# Substitutions in a minibinder against a nuclear transport factor 2 family protein

The target was a nuclear transport factor 2 family protein from Pseudomonadota.

Target sequence: MHDHQAILTVLADYFNGLYTGDTELLRSVFDPDAALFAEIGGQSYHKRLDDYLEGVSQRESPEELGEPYQMKLLSLDVTHNIASARVHVPARGFNFYNYLTLLRRDGVWVIVNKTFADVPVRADRPESRA

Starting binder sequence: RHEAYELIEILENQLDQLDRANVSSSFKRRNKAKVRELIREAREAIGMPEEEYERKLKELKRQKQEVFDALMDQVPV

Computed backbone of the complex, before any changes:
Amino acid sequence: MHDHQAILTVLADYFNGLYTGDTELLRSVFDPDAALFAEIGGQSYHKRLDDYLEGVSQRESPEELGEPYQMKLLSLDVTHNIASARVHVPARGFNFYNYLTLLRRDGVWVIVNKTFADVPVRADRPESRA
Amino acid sequence: RHEAYELIEILENQLDQLDRANVSSSFKRRNKAKVRELIREAREAIGMPEEEYERKLKELKRQKQEVFDALMDQVPV
């Protein structure tokens, strides 16, 4: 019960960090050795936390672009000192689903892994190309 | 020469990703031009002697990865 609420706070900070581009807030919810993985359009994405945050610092955030806040938690499972969260992060023309693995260490919940996908909204419609 | 055709398919999908991304017009224009160049070079590579083909394809894959990484840095994953 206490752990569930602590994780919800971590996820709220994660969402706010993504939305505002706040790299200090994002760093506060990740383990320093966290890794991020995806396969998108046949291409591999693999970054360590520092490289990921560098990208965040170099771009305009969804908030700066005036995008609506649409990030939400889909499910959360907690077992002892580990947890798994599924979140939906549609932003910047992408439809991201992020699977987060969390660990409680020294009384603090942190994200240790993010594996994600960009899920097509309409896979059977052709897109214009130039 | 299967790998070159697969590379072209990936690059064509990457053009679609660039079109849909909410990023600056200059970023889109610059990176789409680069991807179209890579497609052209991949098609040309199909006719090269084997050693030259392998060397060219390795370089094209490296450049493809650079474009993908640049796009992913623009989006809030």

All structures and outcomes below were predicted by computation, and none was tested experimentally.

## Mutant 1: V23->I

As far as binding the target went, V23->I was predicted to be beneficial relative to the starting design. Valine and isoleucine in this binder loop both only grazed target R92, and binder N22 lost its hydrogen bond to target E67, so the contacts did not explain the gain. This mutant became the reference, the design to beat.

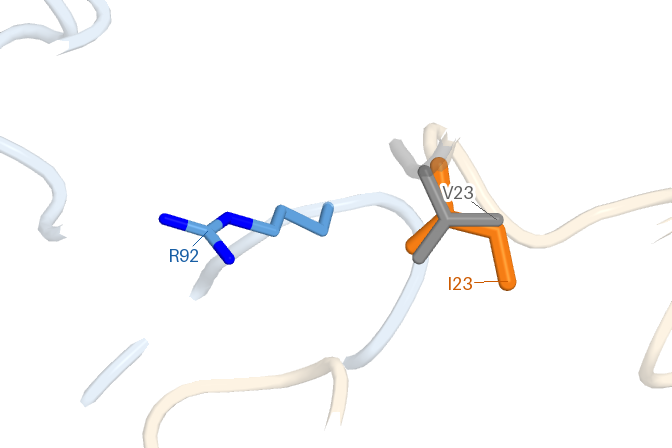
V23->I beside target R92, with the old side chain gray, the new one orange and target residues blue. The close-ups each come from a single predicted structure, whose polar contacts are dashed; the description keeps to bonds found in a majority of the models.

## Mutant 2: I23->V, K64->A, P76->V

Together, I23->V, K64->A and P76->V greatly favored predicted binding. In the binder's tail, P76 had rested against target P62, A91 and R92. V76 instead lay against target Y45, Y52 and F116, its backbone hydrogen-bonding to Y52 and R59. Removing proline's constraint may have let the tail settle among these aromatic rings, although that substitution was never isolated.

In helix 3, A64 replaced lysine's side-chain contacts with target Q43 by a backbone hydrogen bond, while position 23 simply reverted. All three substitutions entered the new reference.

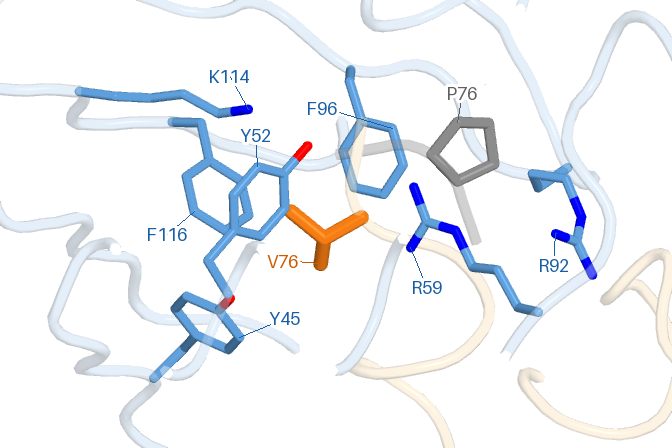
P76->V among target Y45, Y52, R59 and F116.

## Mutant 3: N22->R, F68->H, V75->F

The variant with N22->R, F68->H and V75->F was predicted to bind far less strongly than the reference. Binder loop residue R22 gained a salt bridge to target E67. In helix 3, however, H68 gave up packing against target I40 and Y45, and F75 lost target R92. The lost packing plausibly outweighed the new charge pair.

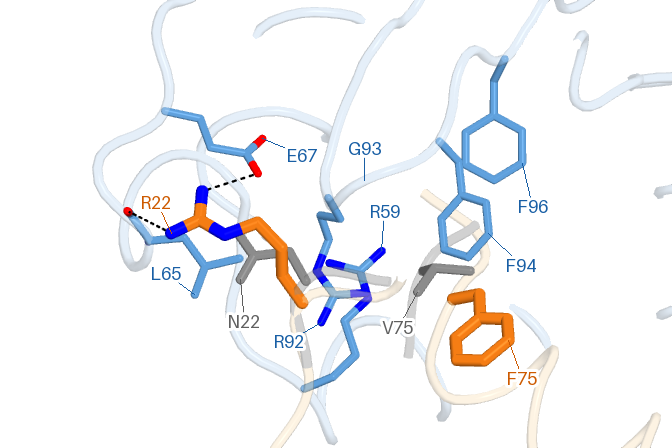
N22->R and V75->F near target L65, E67, R92 and F94.

## Mutant 4: Q65->Y, L71->A, D73->R

Q65->Y, L71->A and D73->R, all in helix 3, were expected to leave binding about as it was. Y65 retained the hydrogen bond to the backbone of target S44, and A71 lost only a glancing contact with target F94. R73 put a like charge beside target K47, but binder D69 took over the salt bridge, perhaps compensating. The reference was kept.

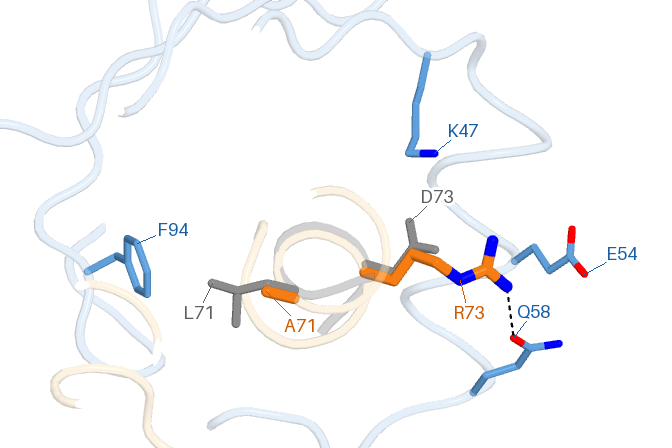
D73->R and L71->A with target K47, Q58 and F94.

## Mutant 5: M72->S, V76->F, V77->I

The computed binding call for M72->S, V76->F and V77->I was essentially no change. S72 in helix 3 kept target Y45 but lost F94. In the tail, F76 traded target Y52 for I40 and F96, while I77 still met target L18, A91 and F96. Hydrophobic packing seemed merely redistributed, and the reference stood.

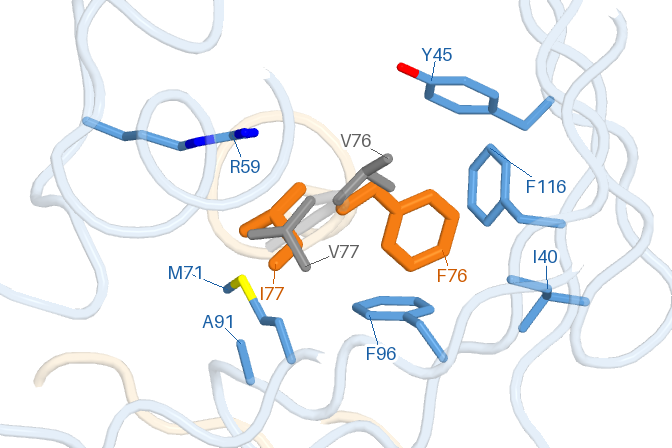
V77->I and V76->F among target I40, Y45, A91, F96 and F116.

## Mutant 6: V76->W

V76->W was classified as strongly affinity-reducing in the prediction. Tryptophan kept valine's packing partners and reached target L36 and K114, but its backbone no longer hydrogen-bonded to target Y52. The contacts alone did not account for so large a loss. The indole may have been too bulky for a site that had accepted phenylalanine alongside other substitutions.

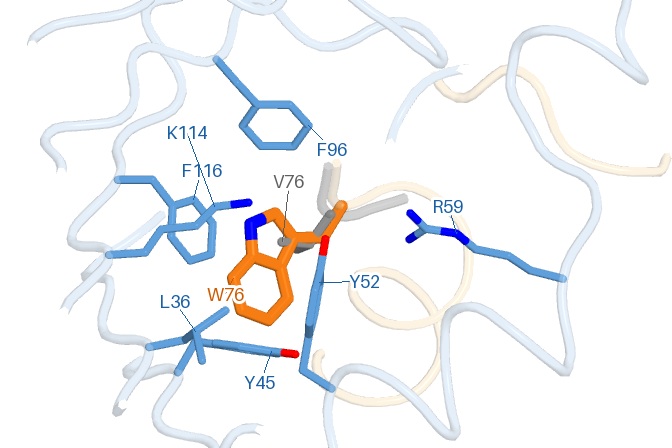
V76->W among target L36, Y45, Y52, K114 and F116.

## Mutant 7: Q17->K, R20->K, L71->G

For predicted binding, the combination of Q17->K, R20->K and L71->G was highly detrimental. Both helix 1 lysines formed salt bridges with target D118, but K20 lacked arginine's hydrogen bond to the backbone of target G93. Glycine at binder position 71 made no lasting contact and may have destabilized helix 3. These effects could not be separated.

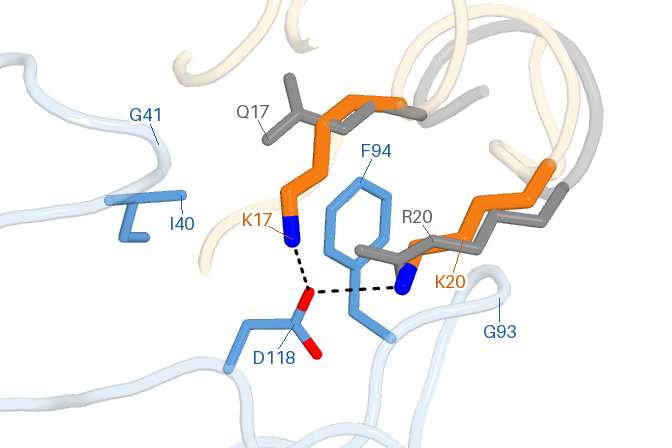
R20->K and Q17->K near target I40, G93, F94 and D118.

## Mutant 8: I10->V

I10->V in helix 1 had a roughly neutral influence on modelled binding. The shorter side chain lost target G42 but still leaned on Q43, suggesting that the extra methyl group contributed little. It was not carried forward.

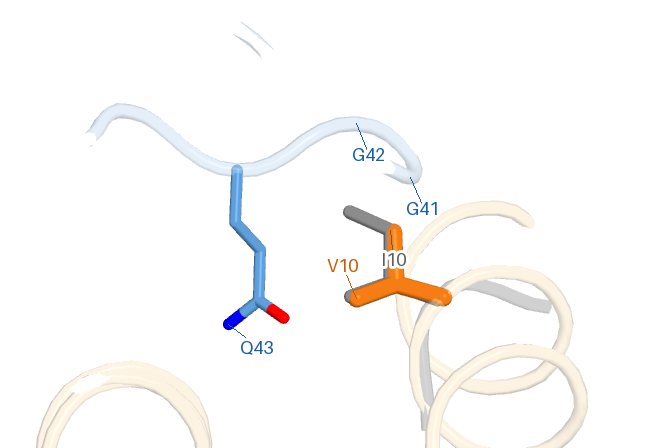
I10->V beside target G41, G42 and Q43.

## Mutant 9: Q17->W, R20->L, V75->L

The variant with Q17->W, R20->L and V75->L was predicted to bind much less strongly. Binder W17 added packing against target I40 and G41, and binder L75 reached target F96. Leucine, however, could make neither of binder R20's polar links, to target D118 and G93. As in mutant 7, this implicated the arginine without isolating it.

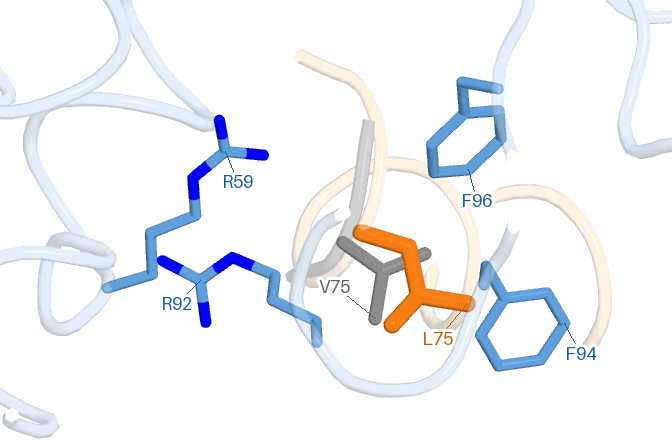
V75->L with target R59, R92, F94 and F96.

## Mutant 10: Q74->R

Q74->R was expected to leave binding much as it was, and was not adopted. This helix 3 residue engaged the target through its backbone, which may explain the tolerance. It kept its hydrogen bond to target R92 and lost the one to R59.

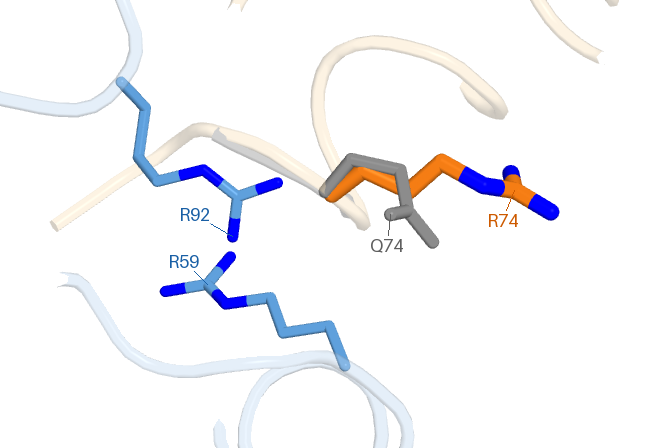
Q74->R near target R59 and R92.

## Mutant 11: Q65->I, D73->L, Q74->R

The predicted binding call for Q65->I, D73->L and Q74->R was no appreciable change, so the reference remained. I65 lost the hydrogen bond to target S44, and L73 exchanged the salt bridge with target K47 for packing against G55. These polar contacts of helix 3 appeared dispensable.

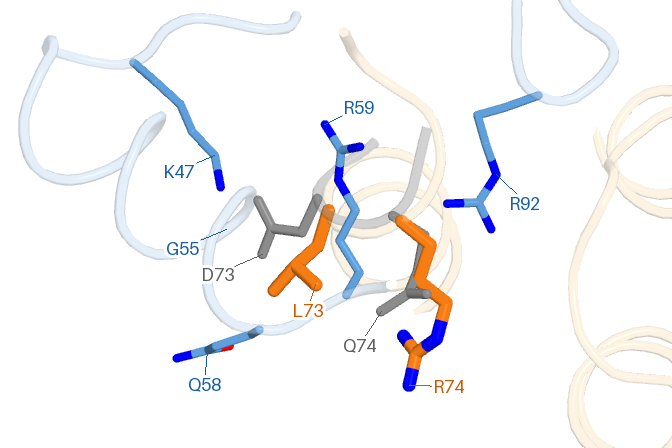
D73->L and Q74->R with target K47, G55, R59 and R92.

## Mutant 12: Q14->L

Q14->L was computed to be about affinity-neutral and was not kept. Glutamine in helix 1 had hydrogen-bonded to target Q43, which leucine only brushed. That bond was apparently worth little, as is common where water can replace a partner.

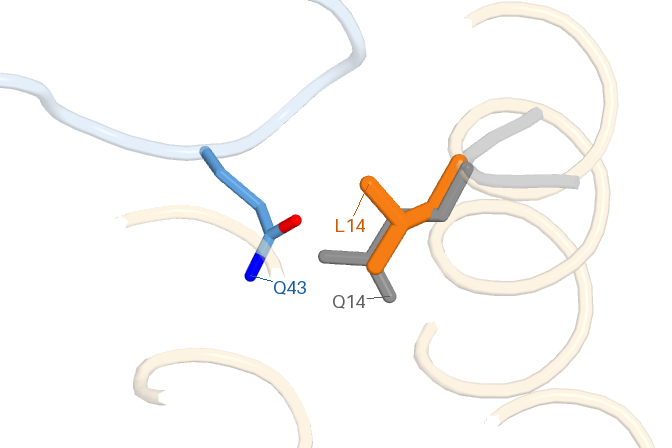
Q14->L beside target Q43.

## Mutant 13: A21->I, Q65->F, D73->A

As far as predicted binding went, A21->I, Q65->F and D73->A were together severely detrimental. F65 lost the hydrogen bond to target S44 and A73 the salt bridge to target K47, but mutant 11 had tolerated both losses. Binder loop residue I21 still met target F94, while binder R20 lost its packing on that ring. Crowding at position 21 was thus a possible but unproven cause.

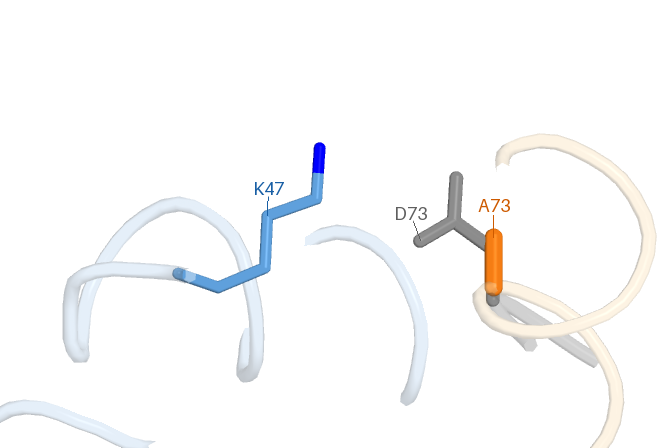
D73->A beside target K47.

## Mutant 14: N13->D, Q17->M, Q74->R

N13->D, Q17->M and Q74->R had little joint influence on predicted binding. In helix 1, D13 only skimmed target G41 and M17 lay against target F94, as their predecessors had. R74 kept its backbone bond to target R92. Such similar contacts fitted the outcome, and the reference was retained.

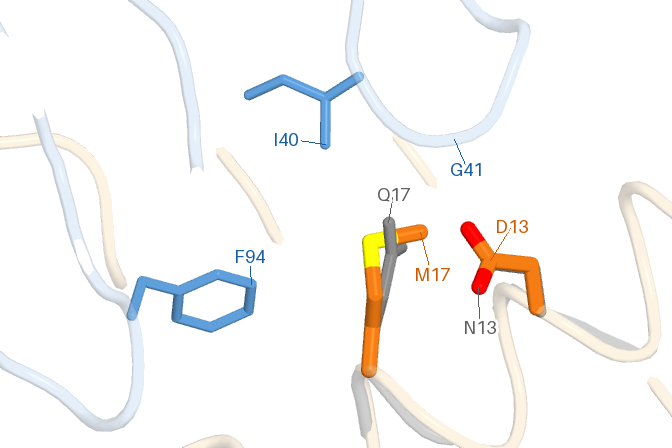
Q17->M and N13->D near target I40, G41 and F94.

## Mutant 15: Q65->R

The Q65->R variant was predicted to bind about as strongly as the reference and did not replace it. Arginine, a hydrogen-bond donor like glutamine, preserved the link from helix 3 to the backbone of target S44.

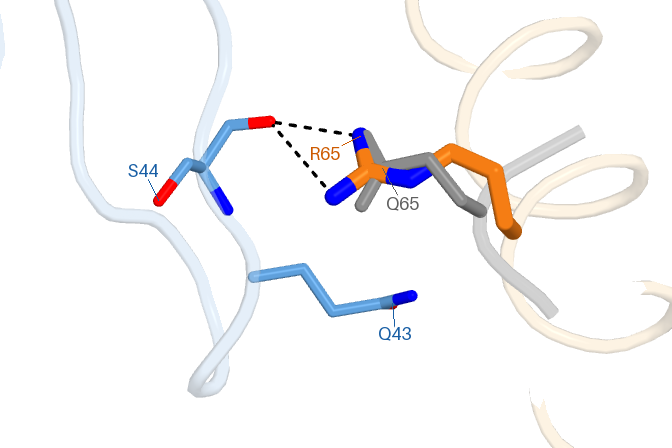
Q65->R beside target Q43 and S44.

## Mutant 16: F68->L

F68->L was expected to weaken binding. Phenylalanine in helix 3 had spanned target I40, Q43 and Y45, whereas leucine reached only Q43. Histidine had lost the same partners in mutant 3, suggesting that this patch suited a large, nonpolar ring.

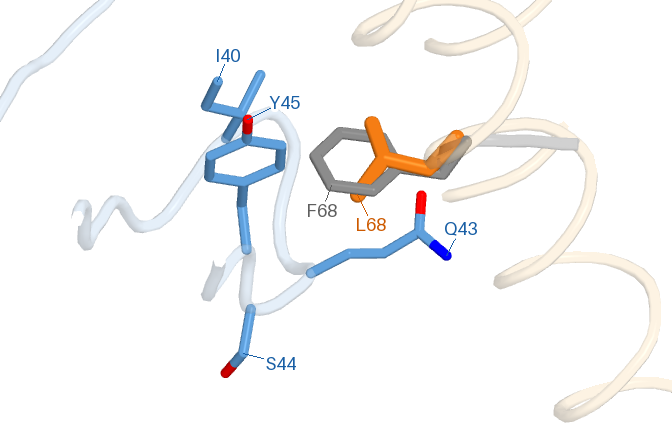
F68->L with target I40, Q43, S44 and Y45.

## The final design and the target's preferences

Mutant 2 was the best design. It differed from the start only by K64->A and P76->V and was predicted to bind far better, with a confidently modelled interface.

Final binder sequence: RHEAYELIEILENQLDQLDRANVSSSFKRRNKAKVRELIREAREAIGMPEEEYERKLKELKRQAQEVFDALMDQVVV

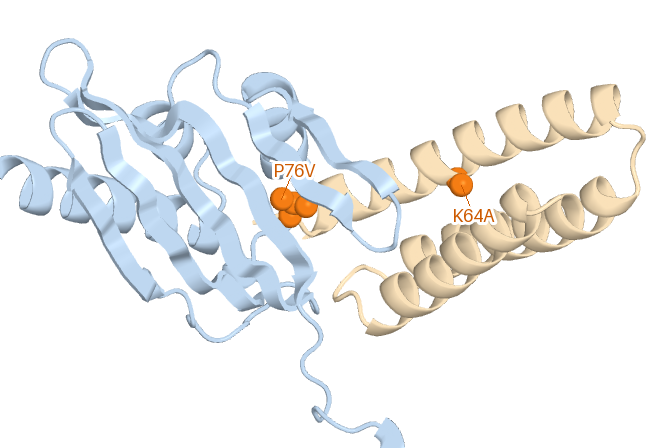
The final complex, with the target pale blue, the binder pale orange and the side chains changed by K64->A and P76->V as orange spheres.

The predictions favored a hydrophobic face on helix 3, formed by binder F68, M72 and V75, against target I40, Y45 and F94. They also favored moderately sized nonpolar residues in the tail: V76, introduced together with A64, against target Y45, Y52 and F116, and V77 against target L18, A91 and F96, both secured by backbone hydrogen bonds. Polar anchoring appeared to come from binder R20, facing target D118 and G93, and binder N22, facing target E67 and R92. Binder positions 10, 13, 14, 17, 65, 73 and 74 accepted some substitutions without gain.

The clearest choices to avoid were tryptophan at binder position 76 and leucine at 68. On the weaker evidence of combined substitutions, the predictions also favored keeping arginine at 20, a small residue at 21 and valine at 75, and leaving glycine out of helix 3.